# Designing a minibinder against TAPETUM DETERMINANT 1

The target is Protein TAPETUM DETERMINANT 1 from Pentapetalae, a small secreted plant protein involved in anther development.

Target sequence: MELNPVSSEKKSINSTAKKNTFSATHRKLLIIGREGEEKEKLANPNRIWSDNCSILDIVISQGATEPLPNGIPTYTVEIMNACIAGCNISRIHVNCGWFSSARLINPRVFKRLQFDDCLVNDGKPLVYGHTISFQYANTFRYPISVSSIAC

Starting binder, 76 residues: MEIDVEVIPGMPVYTFQYDFEDYELEIVVILDLETGEVTEITAVIWKDDPEAPFKSIEVRVGDKVYRVPVEVVKLN

Modelled complex:
């Protein structure tokens, strides 16, 4: 029962008259604040002239930014495609624990699918040299690292 | 509709995301770290057109139920 959206009714999370094929990607919320950060590997400049790409071609950085008016810290995340061969990289997933944010983030930009699995750019290709940027708000800085991609 | 969410004391912010065919519902719960009590619940519907499918939802957190207005935010 990983996915369970259904529309409308009694005390269900279903809300549409459409077929109830959606599921809430809600898992039991456990906040894992343990430092699990792993240094991202450097981009591999040996990649050449191909649709081959590697998780090392995605560069992630984040830095603290001005807190919300209510005092909750914020962090700006930047995710860049640094594939020297000029490849576009899609279906970018990152490890993100129980990512949560008091600042709303457009889910087409970044959202949690399940524990430790967040989707970047709605799975759409990130063009070489381009950067996705968003800001989240929490008292915990999430270690974010690439878990999978598609070339 | 009523949505049950589980929060575990010790963190101040929880985000819950529910995918429906025509929209995505996001619920954000903020707790007071000292008391563990809910201080804010936000409910947002992300969809392409501006019409809200409903004006509010009931969010259950533990033994309490909150009626939360729903805001629609346009996806682009």
């Amino acid at each position: 029962m990983e996915l369970n959206p259904v529309s409308s009714e009694k005390k269900s999370i279903n809300s549409t008259a459409k077929k109830n094929t959606f599921s809430a990607t809600h898992r039991k919320l456990l906040i894992i604040g343990r430092e699990g950060e792993e240094k991202e590997k450097l981009a591999n400049p040996n990649r050449i002239w191909s649709d081959n790409c590697s998780i090392l071609d995605i560069v992630i950085s984040q830095g603290a930014t001005e807190p919300l008016p209510n005092g909750i810290p914020t962090y700006t995340v930047e995710i860049m495609n640094a594939c020297i061969a000029g490849c576009n990289i899609s279906r970018i997933h990152v490890n993100c624990g129980w990512f949560s944010s008091a600042r709303l983030i457009n889910p087409r930009v970044f959202k949690r699918l399940q524990f430790d699995d967040c989707l970047v750019n709605d799975g759409k290709p990130l063009v070489y040299g381009h950067t996705i940027s968003f800001q989240y708000a929490n008292t915990f800085r999430y270690p974010i690292s690439v878990s999978s991609i598609a070339c | 509709m009523e949505i049950d969410v589980e929060v575990i004391p010790g963190m101040p912010v929880y985000t819950f995301q529910y995918d429906f065919e025509d929209y995505e519902l996001e619920i954000v719960v903020i707790l007071d770290l000292e008391t563990g009590e809910v201080t804010e619940i936000t409910a947002v519907i992300w969809k392409d057109d501006p019409e809200a499918p409903f004006k509010s939802i009931e969010v259950r957190v533990g033994d309490k139920v909150y009626r939360v207005p729903v805001e629609v935010v346009k996806l682009n």

The site consists mostly of target loops, centred on Ser100 to Arg108, together with strand residues Lys111 and Arg112 and a second loop at Asn138 and Thr139. At the start, the binder's second strand lies against target Ser100 to Ala102 and hydrogen-bonds to Arg112, while its fourth strand covers target Leu104 to Pro107.

Each design makes one or two swaps in the working design, meaning the best so far, and is compared with it. All structures and outcomes here are computed predictions, and real binding may differ.

## 1. Phe20His + Val44Leu

This design ranks far lower than the starting binder. Binder Phe20, on the second strand, only grazes target Pro5, while binder Val44, on the fourth, rests against target Leu104. After the swaps the model cannot place the binder reliably, and the pair alone does not show which is responsible.

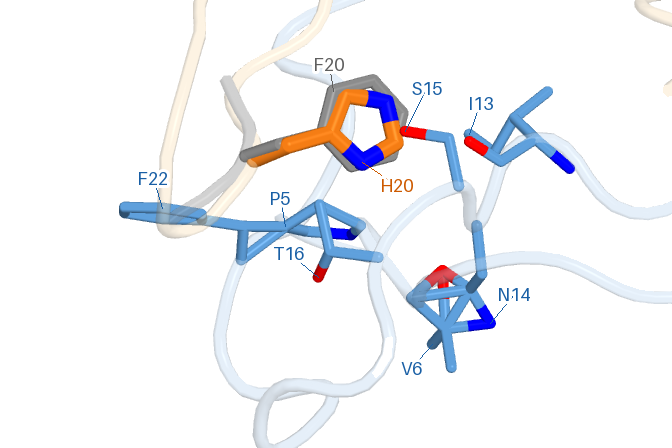
Phe20His laid onto the earlier pose, with the old side chain gray, the new one orange, and target residues including Pro5 and Val6 blue. In every panel, a dashed line is a polar contact in that particular model; some don't hold up in repeat predictions, and the text doesn't count them.

## 2. Glu24Val + Trp46Phe

The pair is predicted to be strongly deleterious. In the working design, binder Glu24 on the third strand touches target Pro107 and forms a salt bridge with Lys111, and binder Trp46 spans target Leu104 to Pro107. No dependable complex emerges after the swaps. Losing the charge, shrinking the ring, or both could account for this.

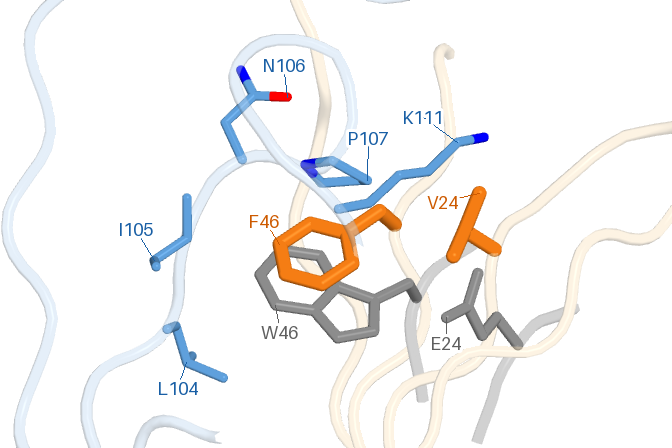
Glu24Val + Trp46Phe beside target Leu104 to Pro107 and Lys111.

## 3. Thr15Asn + Phe20Leu

By the model, this design is less likely to bind. Binder Thr15, on the second strand, makes backbone hydrogen bonds with target Ser100 and Arg112 and also bonds to the backbone of Ser101. With asparagine the binder shifts and loses the bond to Ser100, though it keeps the others. Binder Leu20 finds no steady partner. The missing bond is a plausible cause, but the swaps are not tested separately.

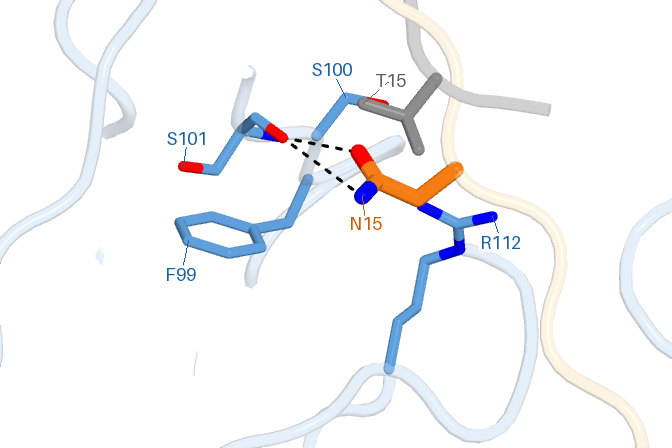
Thr15Asn with target Phe99, Ser100, Ser101 and Arg112.

## 4. Ile30Tyr

This swap ranks lower. Binder Ile30, on the third strand, lightly brushes target Ile72 and Ala102. Tyrosine makes fuller contact with Ala102, but the binder moves and its Val13 comes off target Ser100. The larger ring may gain its contact at the expense of the neighbouring fit.

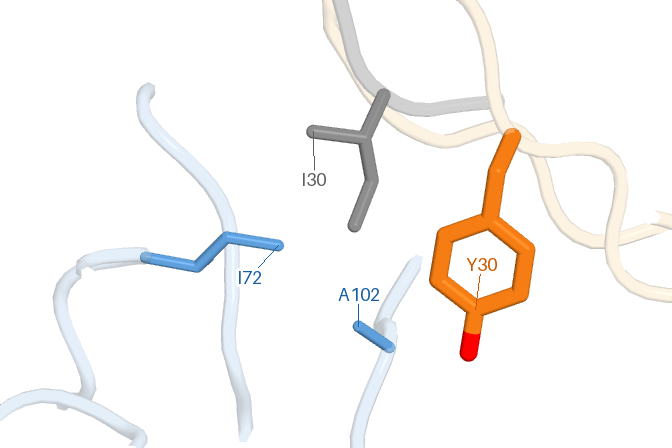
Ile30Tyr next to target Ile72 and Ala102.

## 5. Gln17Asp

The change is predicted to be deleterious. Binder Gln17, on the second strand, hydrogen-bonds to the backbone of target Arg112. In a shifted complex, aspartate only skims target Lys111 and Arg112. It is shorter and lacks glutamine's donor group, which probably costs the bond, and the nearby positive charges do not appear to compensate.

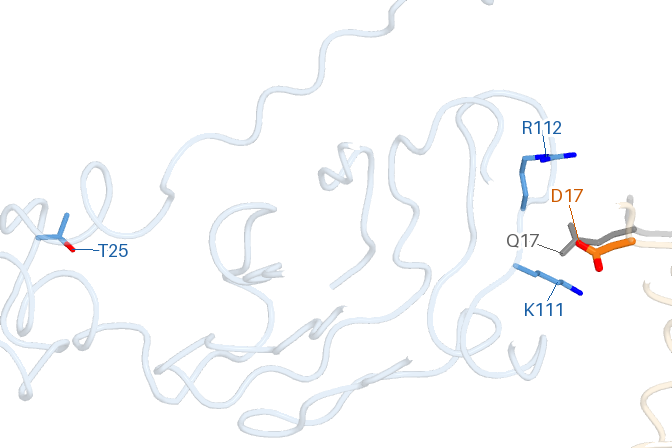
Gln17Asp with target Thr25, Lys111 and Arg112.

## 6. Tyr18Phe + Phe20Gly

The model makes this design far less likely to bind. Binder Tyr18 has no lasting target contact and binder Phe20 only a marginal one, yet the variant has no reliable placement. Lost contacts explain little here. Glycine is a poor strand former and may loosen the second strand, which holds both positions.

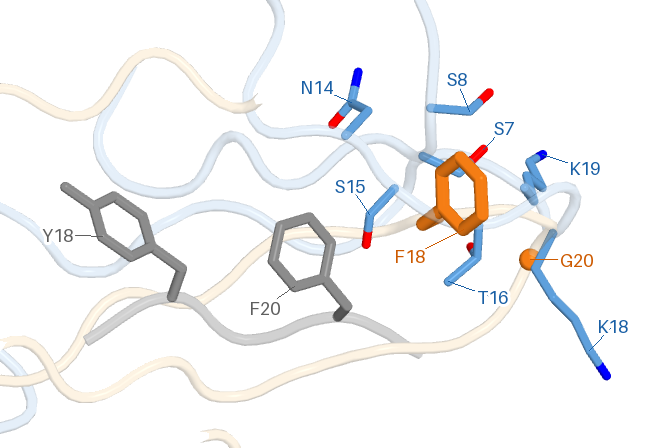
Tyr18Phe + Phe20Gly laid onto the earlier pose, near target residues including Ser7, Ser8 and Asn14 to Thr16.

## 7. Glu21Trp + Asp22Glu

These swaps are predicted to be neutral and are not kept. Both lie in a binder loop that has no steady hold on the target before or after, although the binder shifts. A large aromatic side chain seems to add nothing where it has no surface to cover.

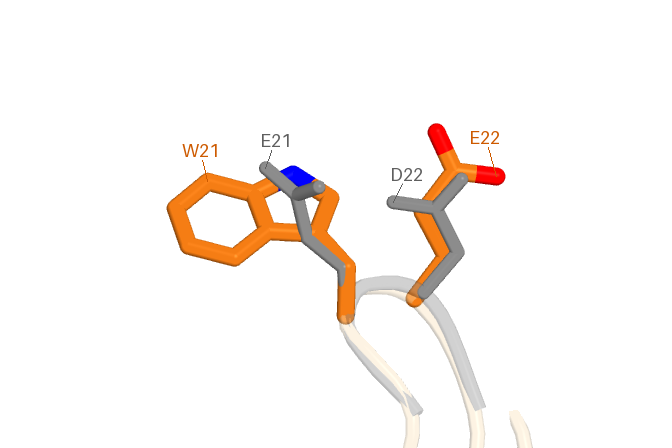
Glu21Trp + Asp22Glu, with the old binder laid onto the new pose and no target residue close enough to draw.

## 8. Glu6Lys + Tyr18Phe

This design ranks about level with the working design, which stays unchanged. The binder moves somewhat, but neither its loop position 6 nor its strand position 18 engages the target in either version. Tolerance of Tyr18Phe here suggests that Phe20Gly is the more damaging swap in design 6.

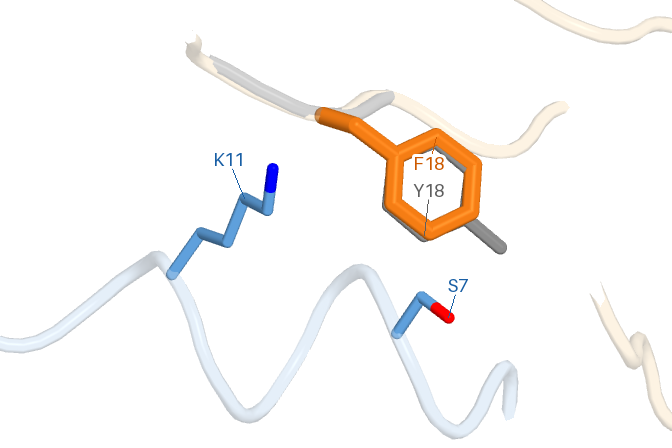
Tyr18Phe near target Ser7 and Lys11, with the old binder laid onto the new pose.

## 9. Met1Gln + Asp22Glu

The pair ranks lower. Binder position 1, on the first strand, and loop position 22 lack steady target contacts with either the old or the new residues. The binder adopts a different pose, but the local contacts do not explain the decline.

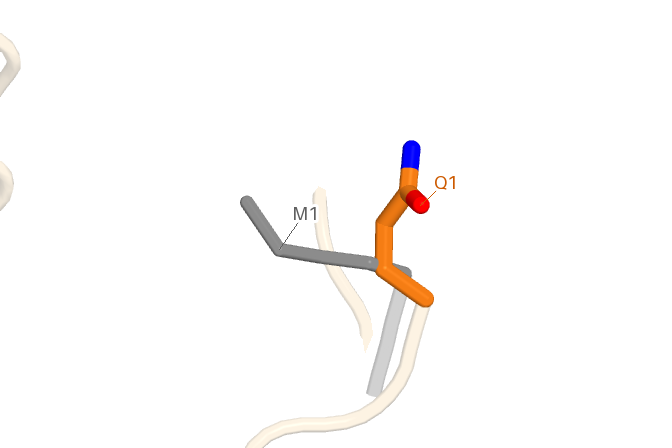
Met1Gln, with the old binder laid onto the new pose and no target residue within drawing range.

## 10. Pro12Ser + Tyr23His

The predicted effect is neutral, and neither swap is carried forward. Binder Pro12 sits in a loop against target Thr139, whereas serine, in a shifted pose, only brushes Asn138 and Thr139. Binder position 23, on the third strand, has no stable contact either way. The proline contact appears to be dispensable.

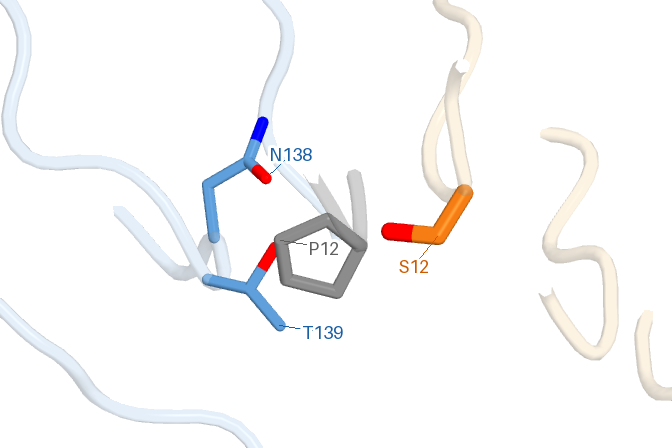
Pro12Ser beside target Asn138 and Thr139.

## 11. Val44Leu

On its own, this swap is predicted to be strongly deleterious. Binder Val44 nestles against target Leu104, and with leucine the model finds no convincing complex. Valine's compact, beta-branched shape probably suits both the strand and the available space. This swap would be enough to explain design 1, so the effect of Phe20His remains unknown.

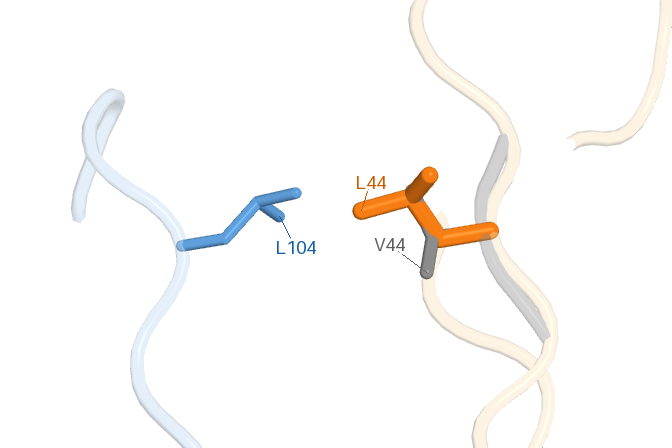
Val44Leu laid onto the earlier pose beside target Leu104.

## 12. Glu2Phe + Met11Ile

This design is less likely to bind, by the model. Binder Met11, in a loop, has a faint contact with target Asn138 that isoleucine loses as the binder shifts. Binder position 2, on the first strand, has no steady partner before or after. Such small contact changes do not clearly explain the result.

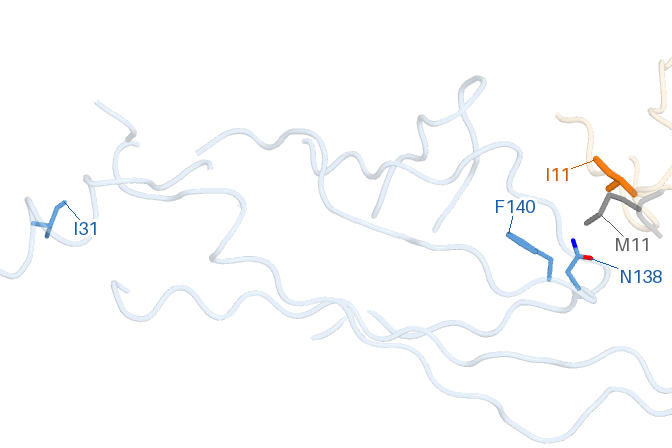
Met11Ile with target Ile31, Asn138 and Phe140.

## 13. Val13Met + Asn76Ser

These swaps rank far lower. Binder Val13, on the second strand, fits among target Ser100, Ser101, Ala102 and Asn138, while the binder's terminal Asn76 makes no lasting contact. The variant cannot be placed with confidence. A long, unbranched methionine may fit poorly in valine's niche, although a contribution from Asn76Ser cannot be excluded.

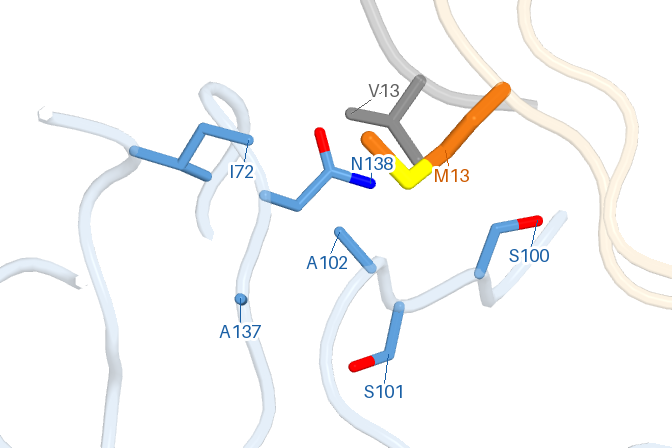
Val13Met among target Ile72, Ser100 to Ala102, Ala137 and Asn138.

## 14. Phe16Met

This swap is predicted to be beneficial and enters the working design. Neither residue at binder position 16, on the second strand, holds a target contact. However, the binder shifts so that its Glu26 meets target Leu104 and its Ile30 settles against target Ala102. The benefit appears indirect, perhaps because flexible methionine lets the binder's sheet adjust.

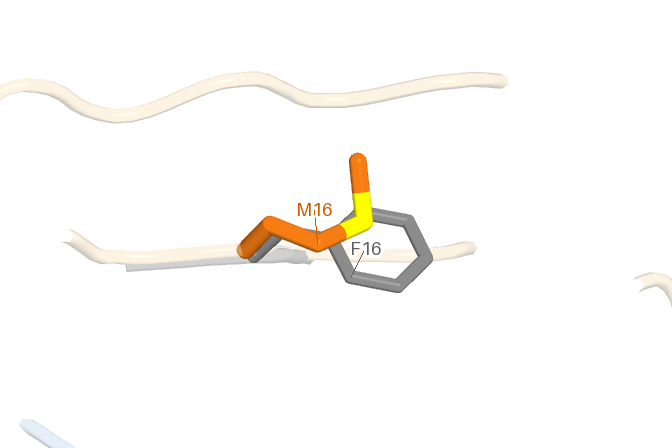
Phe16Met, with the old binder laid onto the new pose and no target residue near enough to show.

## 15. Val13Ile + Glu24Ile

The pair ranks higher than the Phe16Met design, and both swaps are kept. In an adjusted pose, binder Ile13 retains valine's contacts and also reaches target Ile72. Unlike methionine, it adds a carbon while preserving the beta branch, which may explain the fit.

Binder Ile24 stays against target Pro107 but gives up the salt bridge to Lys111. Neither swap can be credited alone. Still, the bridge is unnecessary in this design, which points toward Trp46Phe as the likelier problem in design 2.

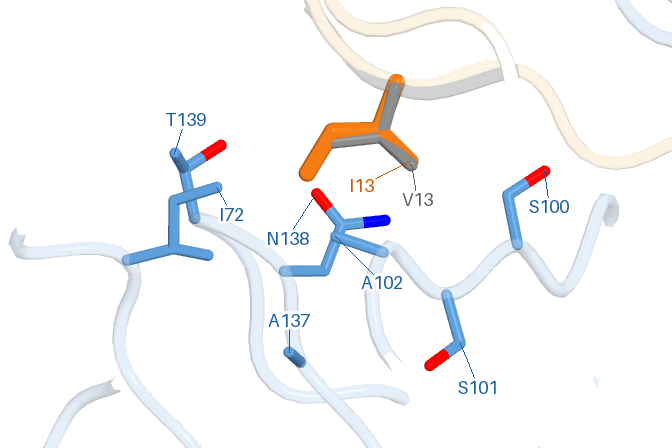
Val13Ile near target Ile72, Ser100 to Ala102 and Ala137 to Thr139, with the old binder laid onto the new pose.

## 16. Tyr14Asn + Thr42Arg

By the model, this design is more likely to bind, and it becomes the working design. Binder position 14, on the second strand, only grazes target Ser100 with either residue. On the fourth strand, binder Thr42 has a slight contact with target Lys11, whereas arginine lies against target Leu104, probably using the nonpolar part of its long side chain.

The binder also shifts, bringing its loop residues Ile8 and Met11 onto target Trp98. In exchange, binder Glu26 leaves target Leu104, and binder Ile30 leaves target Ile72 and Ala102. The new packing may outweigh these losses, but each swap's share is unresolved.

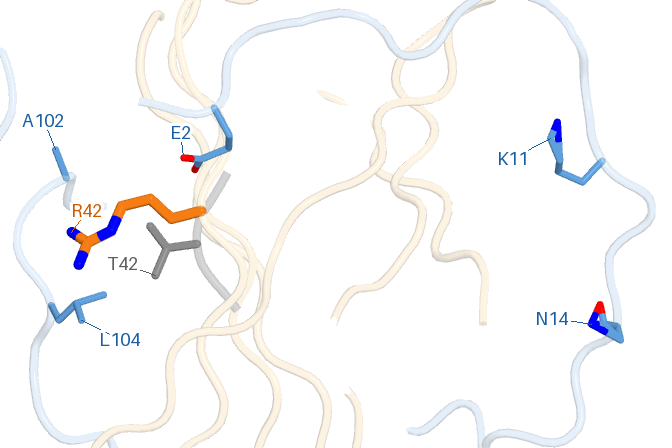
Thr42Arg with target residues including Lys11, Ala102 and Leu104.

## 17. Ile13Tyr + Arg42Glu

The pair is predicted to be strongly deleterious and is dropped. Binder Ile13 fills the niche beside target Ile72 and Ser100 to Ala102, and binder Arg42 covers target Leu104. With both replaced, no reliable arrangement emerges. Tyrosine may be too bulky for the niche, and glutamate offers less nonpolar reach than arginine, so either could contribute.

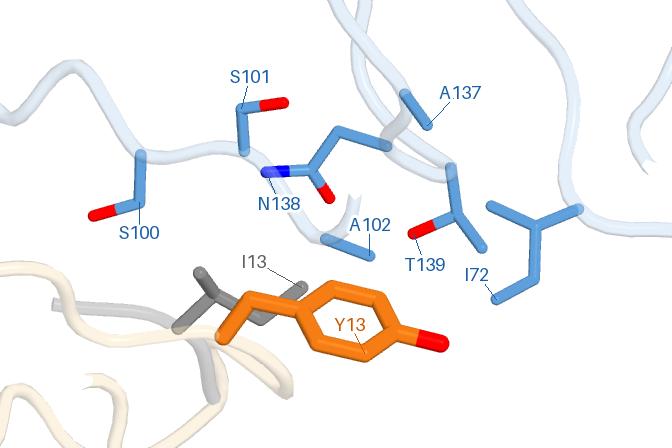
Ile13Tyr among target Ile72, Ser100 to Ala102 and Ala137 to Thr139.

## The resulting binder

The best overall is design 16, carrying Val13Ile + Tyr14Asn + Phe16Met + Glu24Ile + Thr42Arg. It ranks far higher than the start, and its interface is predicted with confidence.

Final sequence: MEIDVEVIPGMPINTMQYDFEDYILEIVVILDLETGEVTEIRAVIWKDDPEAPFKSIEVRVGDKVYRVPVEVVKLN

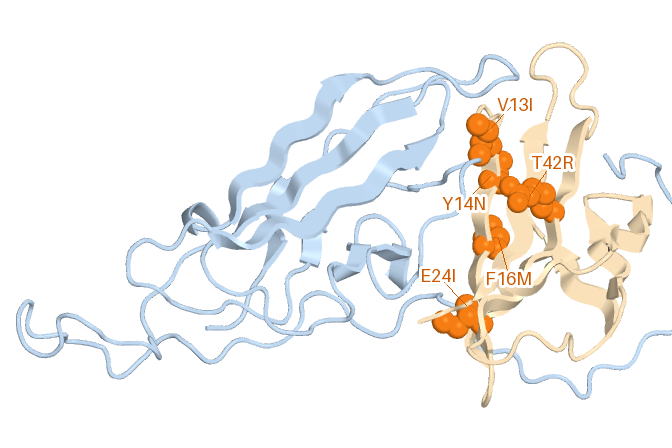
The whole final complex, with the target pale blue, the binder pale orange, and side chains that differ from the start as orange spheres.

## What this target wants from a binder

The predictions favor a hydrogen-bonded strand surrounded by closely fitted nonpolar contacts. Binder Thr15 supplies the bonds to target Ser100, Ser101 and Arg112. Nearby, binder position 13 suits a beta-branched hydrophobic residue, with isoleucine reaching target Ile72. The binder's nonpolar Ile8 and Met11 cover target Trp98, and its Phe20 ends up against target Ala17.

Around target Leu104, the favored binder has a compact valine at 44, a long arginine at 42 and a broad tryptophan at 46 that extends to target Pro107. Binder Ile24 and Leu75 also meet that proline, and position 24 need not be charged. Binder Leu75 further touches target Arg108 and makes a backbone hydrogen bond to Asn106. Away from direct contact, methionine is favored over phenylalanine at binder position 16.

The clearest binder swaps to avoid, each tested alone on the starting design, are Val44Leu and, less severely, Ile30Tyr and Gln17Asp. Paired swaps give less certain warnings against methionine or tyrosine at 13, asparagine at 15, glycine at 20, glutamate at 42 and phenylalanine at 46.